Engineer: The target is a Myxococcota protein containing a co-chaperone DjlA N-terminal domain, and the site is a mostly helical surface.

Target sequence: MALPPQSIIALQAVKLTHDELLALAGSARVMVFADGEFSEGEVAIVERMGEELGLDDLRWRAIWKEAREAFAADRSALEAAAAVARPEAQEVIYEQLYVLATDGTIVDAEWDILEWLDETWRARGDG

Starting minibinder, 88 residues: SEEAERRRKRIARLFRLIAERFAPSLSWATRMRFARVLWLALNARPEVREAVERFERFLERLLEREAVDDAYVRRELRGILEILERNR

What does the site offer?

Analyst: The target's aromatic Y94, Y98, W111 and W121 lie among acidic residues, including E91, E95, D108 and D118. The binder meets them mainly through helices 1 and 2. All structures here are predicted, and every binding outcome is inferred from them, not measured.

Engineer: Each round edits the incumbent, the best design so far. What would you expect from R to M at position 16, W to S at 28, L to N at 40 and N to Y at 43?

Analyst: Much weaker predicted binding. In the starting binder, R16 on helix 1 pairs with target D108 and lies against W111, while W28 on helix 2 meets target R48, E52 and V99. Positions 40 and 43 only graze the target. The variant has no reliable placement, so blaming the lost charge and ring is an inference.

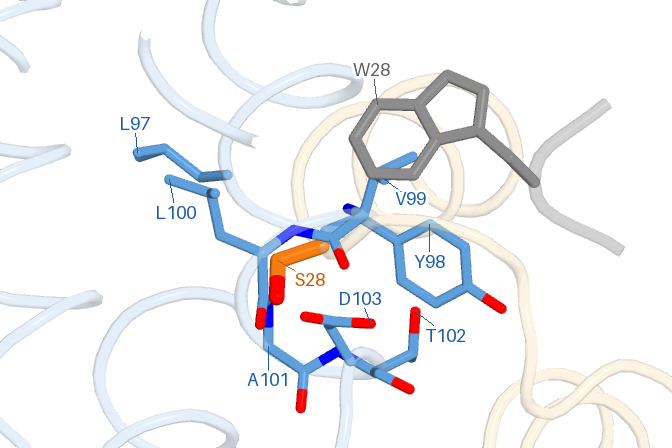
W to S at position 28, overlaid on the earlier pose, with the old side chain gray, the new one orange and target residues, including V99 and T102, blue. Here and below, any dashes link polar atoms that lie close in one sampled model; only those that persist from model to model count as bonds in the text.

Engineer: Any binding benefit from R to M at position 88?

Analyst: None, it's a predicted liability. R88, in the binder's terminal loop, forms a salt bridge with target E91. Neutral methionine finds no lasting contact, which suggests the charge matters.

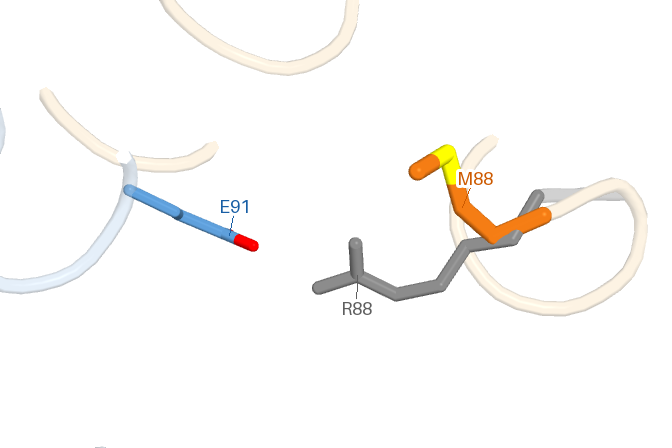
R to M at position 88, beside target E91.

Engineer: Gain, loss or no change from R to S at position 16, R to N at 31, A to Y at 35 and W to Y at 39?

Analyst: A large predicted loss. On the incumbent's helix 2, R31 bonds to target V99, T102 and D103, A35 fits against target E95 and Y98, and W39 spans target Q90, E91, Y94 and W121. All three change along with R16, and no dependable pose emerges to single out a cause.

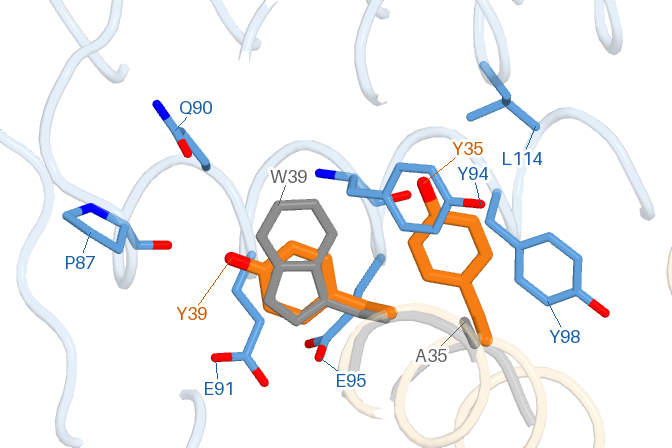
W to Y at position 39 and A to Y at 35, overlaid on the earlier pose near target E91, Y94 and Y98.

Engineer: Compare the incumbent with a variant carrying E to K at position 20 and W to H at 28. Which binds more tightly?

Analyst: The variant, by prediction, so both edits carry forward. On helix 1, E20 rests against target I106, whereas K20 forms a salt bridge with target D108, plausibly suiting that acidic patch. The smaller H28 keeps tryptophan's hydrogen bond to target E52 and its packing against R48 and V99. Binder R16 also gains bridges to target D112 and E115, and binder F34 reaches target Y98. Neither edit can take sole credit.

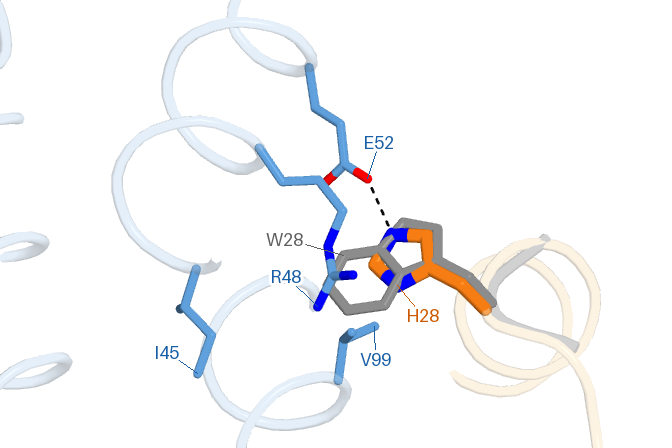
W to H at position 28, among target R48, E52 and V99.

Engineer: What should A to F at position 35 do to binding, if anything?

Analyst: It is expected to weaken it. Alanine touches target E95 and Y98, but phenylalanine keeps only Y98, and binder H28, R31 and F34 each lose an interaction. The ring may be too bulky to let helix 2 sit closely.

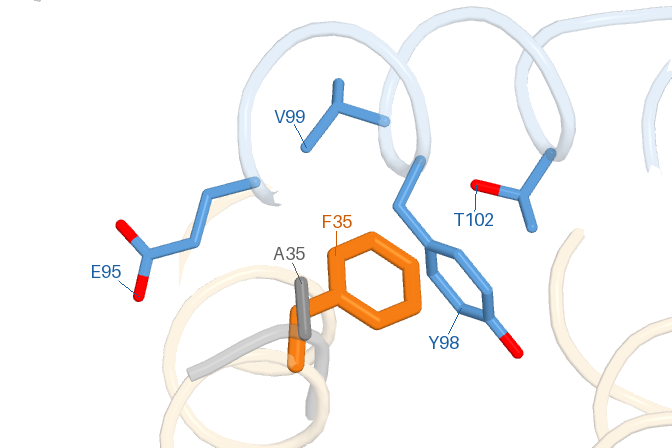
A to F at position 35, facing target E95 and Y98.

Engineer: Is there any benefit from R to N at position 31, A to E at 35, and L to I at both 38 and 42?

Analyst: No, they are a large predicted liability, with no convincing pose. In the incumbent, R31 engages target T102 and D103, L38 lies against target Y94 and Y98, and L42 is peripheral. Glutamate at 35 would put an acid beside target E95, one possible cause among several.

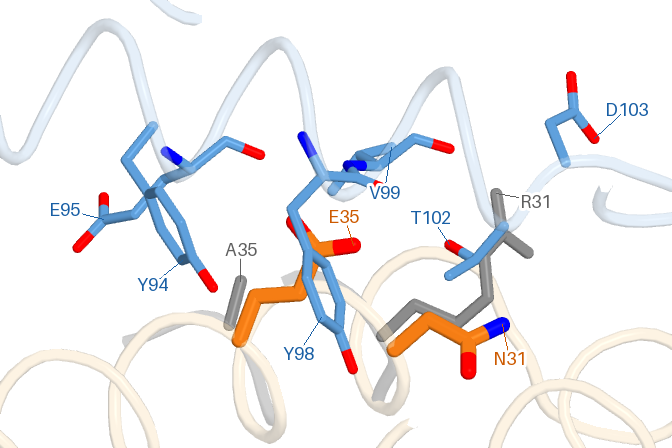
A to E at position 35 and R to N at 31, overlaid on the earlier pose near target E95, Y98 and T102.

Engineer: K to V at position 20, R to T at 36, L to F at 42 and R to E at 88: gain, loss or no change?

Analyst: A large computed loss. Binder K20, R36 and R88 pair with target D108, E95 and E91 respectively. The variant cannot be placed with confidence, but removing those positive charges, and reversing one, probably suits this acidic surface poorly.

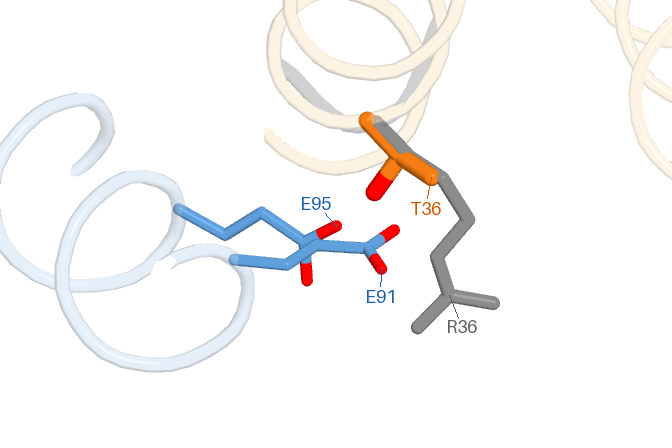
R to T at position 36, overlaid on the earlier pose beside target E91 and E95.

Engineer: Which binds more tightly, the incumbent or a variant with F to Y at position 15, K to P at 20, W to N at 39 and L to F at 42?

Analyst: The incumbent, by a wide predicted margin. Its F15 nestles against target Y98 and W111, K20 supplies a salt bridge, and W39 covers a broad patch. Asparagine offers far less surface, and proline may disrupt helix 1, but the variant's pose is too uncertain to confirm either explanation.

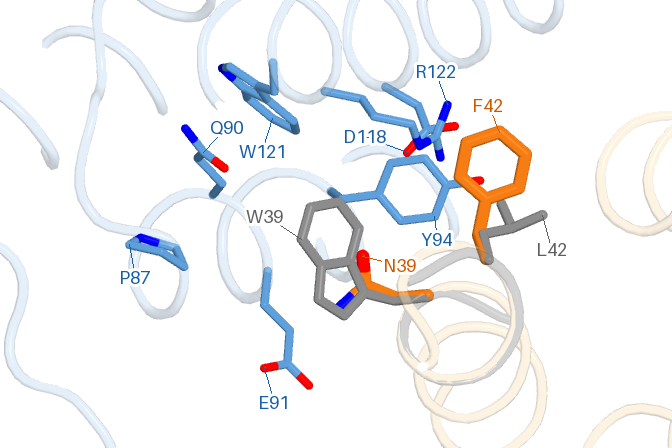
W to N at position 39 and L to F at 42, overlaid on the earlier pose near target Y94, W121 and R122.

Engineer: What do you expect from A to G at position 35 and L to A at 40?

Analyst: Weaker modelled binding. G35 only brushes target Y94 and Y98, giving up alanine's packing, and A40 loses leucine's faint touch on target E91. Binder K20 does gain contact with target I106. Glycine may leave a gap or loosen the helix, though its effect isn't isolated.

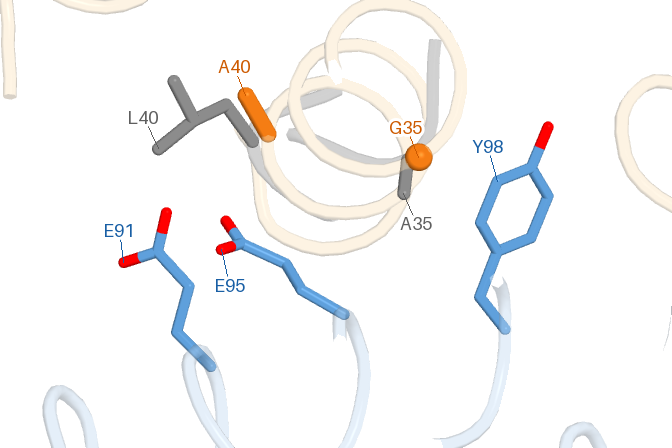
A to G at position 35 and L to A at 40, with target E91, E95 and Y98.

Engineer: Any binding benefit from N to R at position 43?

Analyst: Yes, a predicted benefit, and the edit joins the incumbent. N43 on helix 2 scarcely reaches target D118 and R122. The longer arginine forms a salt bridge with D118 and lies along R122. That pairing apparently outweighs both the nearby like charge and the loss of binder R8's packing against R122.

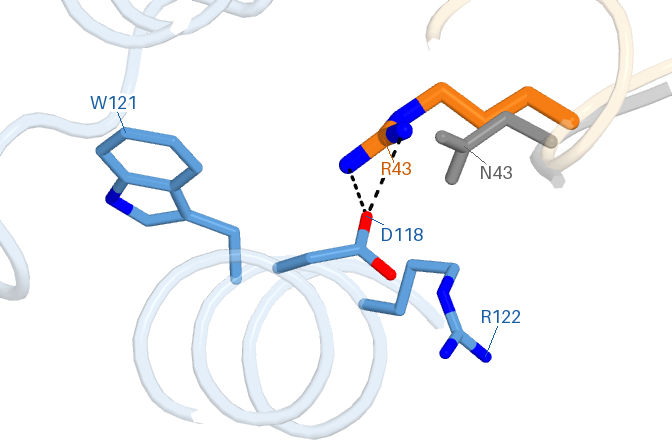
N to R at position 43, near target D118, W121 and R122.

Engineer: Gain, loss or no change from A to V at position 19, A to W at 23, R to Y at 36 and L to Y at 38?

Analyst: A large predicted loss. On helix 1, V19 and W23 add packing, reaching target W111 and Y98 respectively, while Y38 stays on target Y94. But Y36 trades the salt bridge with target E95 for contact with S7, the binder shifts, and its H28 loses target R48 and E52. Extra packing seems not to repay the lost polar interactions.

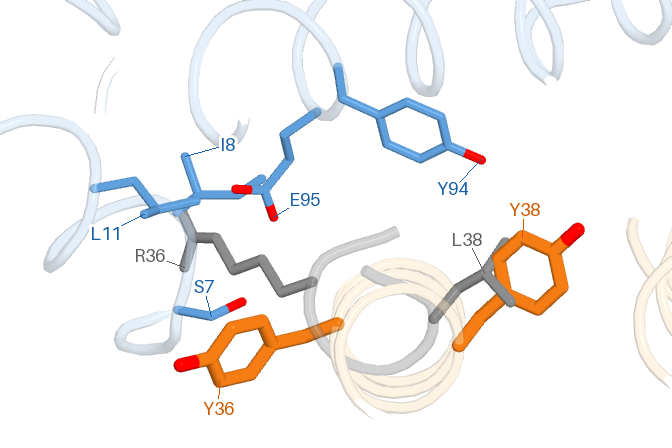
R to Y at position 36 and L to Y at 38, with target S7, Y94 and E95.

Engineer: Take A to E at position 4, R to Q at 31, A to W at 35 and V to D at 48. Does that variant or the incumbent bind more tightly?

Analyst: The incumbent is predicted to. Binder positions 4 and 48 make no stable target contact either way. Q31 still touches target T102 but lacks arginine's hydrogen bonds. W35 spreads onto target E91 and Y94, yet the pose moves and binder A23 and H28 lose contacts. Bulk at 35 is again a suspect.

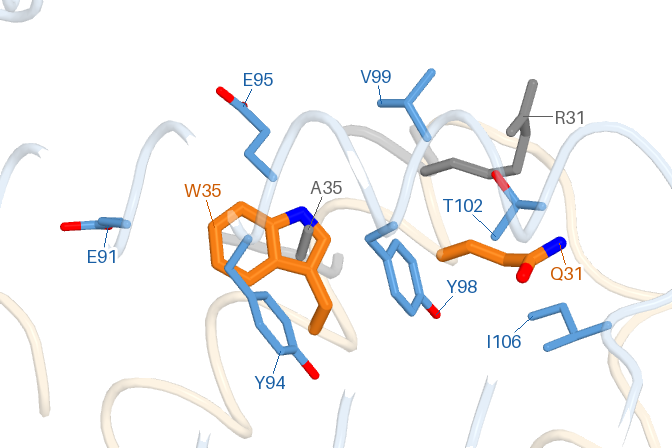
A to W at position 35 and R to Q at 31, near target Y94, Y98 and T102.

Engineer: How would A to S at position 12 and A to F at 35 affect binding?

Analyst: They are expected to weaken it. Position 12 on helix 1 only skims target E115, before and after. F35 adds target E91 and Y94 to alanine's contacts, and binder R31 gains a backbone hydrogen bond to target Y98. However, R31 and H28 both lose packing, which fits a large ring unsettling the helix.

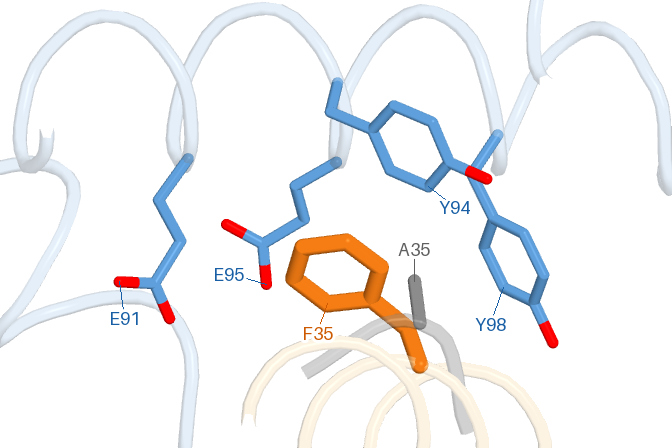
A to F at position 35, among target E91, Y94, E95 and Y98.

Engineer: Any benefit from K to V at position 9, K to M at 20, R to K at 31 and L to I at 40?

Analyst: None, the set is a computed liability. Positions 9 and 40 stay largely uninvolved, and K31 still engages target T102 and D103. M20 gives up the bridge to target D108, and binder R16 loses target D112, so poorer charge pairing is a plausible cause.

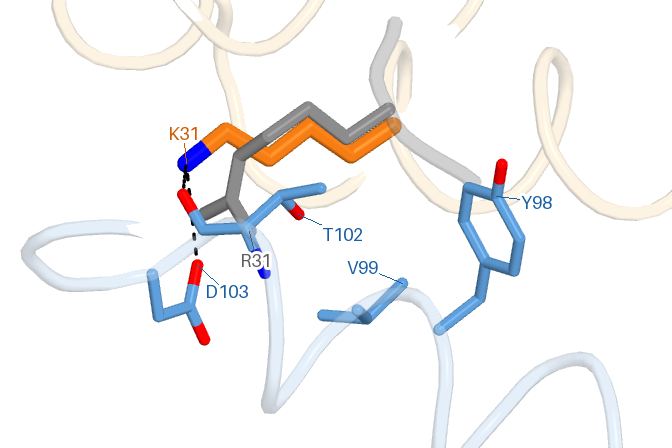
R to K at position 31, beside target T102 and D103.

Engineer: Is it gain, loss or no change for R to K at position 8, R to E at 31, L to V at 42 and R to S at 43?

Analyst: A large predicted loss. K8 on helix 1 keeps a positive charge near target R122, and V42 stays marginal. The likelier causes are E31, which replaces hydrogen bonds with an acid near target D103, and S43, which drops the bridge to target D118.

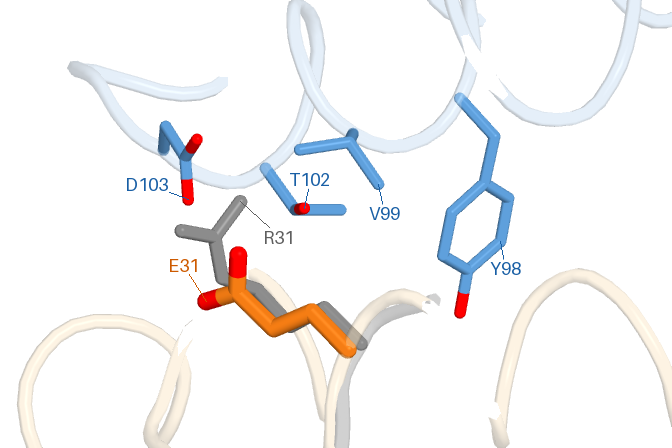
R to E at position 31, near target V99, T102 and D103.

Engineer: Compare A to S at position 12 plus A to L at 23 with the incumbent. Which binds more tightly?

Analyst: The incumbent does, as modelled. S12 remains barely in reach of target E115. L23 keeps alanine's contact with target T102 and adds Y98, while binder P24 gains target I106. These contacts don't explain the decline.

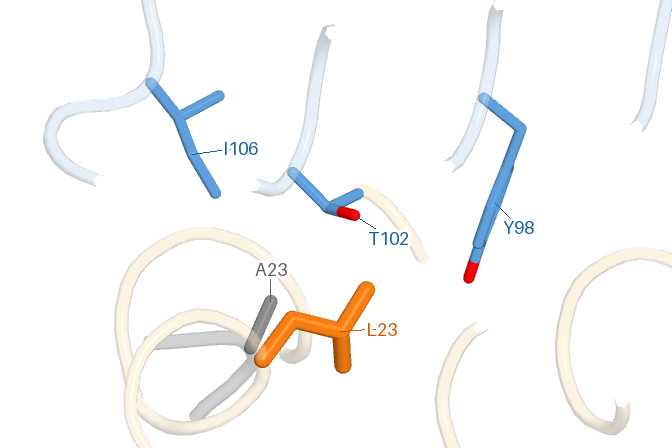
A to L at position 23, with target Y98, T102 and I106.

Engineer: What would you expect from A to S at position 12, R to H at 31, L to M at 38 and A to E at 67?

Analyst: Stronger predicted binding, and all four are kept. H31 rests on target T102 without arginine's hydrogen bonds, and M38 meets target Y94 as leucine does. S12 just grazes target E115, and loop position 67 has no lasting target contact. The contacts reveal neither the reason nor the edit responsible.

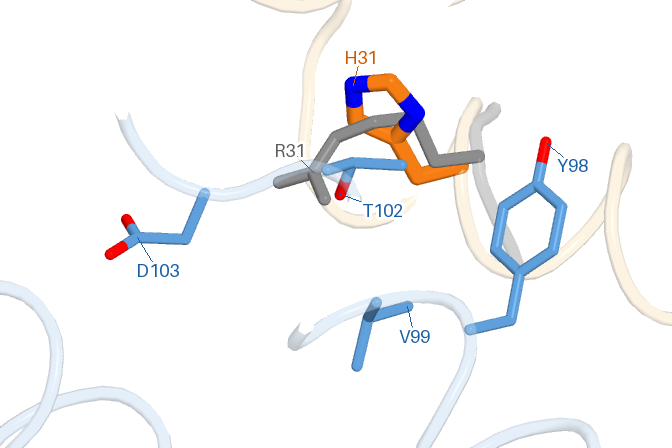
R to H at position 31, beside target Y98, T102 and D103.

Engineer: Which design comes out best overall?

Analyst: That one, predicted to bind far better than the start. It carries S12, K20, H28, H31, M38, R43 and E67, and its interface is modelled with confidence.

Final sequence: SEEAERRRKRISRLFRLIAKRFAPSLSHATHMRFARVMWLALRARPEVREAVERFERFLERLLEREEVDDAYVRRELRGILEILERNR

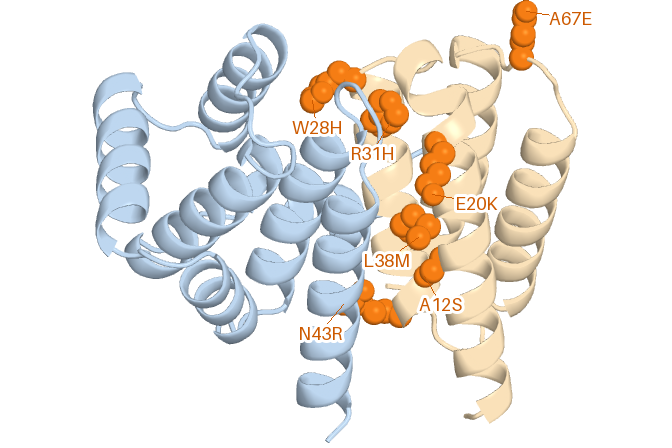
The whole final complex, with the target pale blue, the binder pale orange and side chains that differ from the start as orange spheres.

Engineer: So what does this target want from a binder?

Analyst: The predictions favor a nonpolar core bordered by positive charges. Binder F15, A19 and F34 cover the target's Y98 and W111 patch, M32 meets target V99, and M38 and the broad W39 meet target Y94. Around them, binder R16 and K20 pair with the acids around target D108, R36 with target E95, R43 with target D118, and R88 with target E91. Single edits support those last two pairings.

They also favor alanine at binder position 35, where every variant with a larger residue or glycine fares worse, and more tentatively at 23. Histidine serves at 28, hydrogen bonding to target R48 and E52, and at 31, against target T102, though neither is tested alone. They disfavor stripping the border's positive charges, placing acids beside target acids, and adding bulk that gains local contact while shifting the rest of the interface.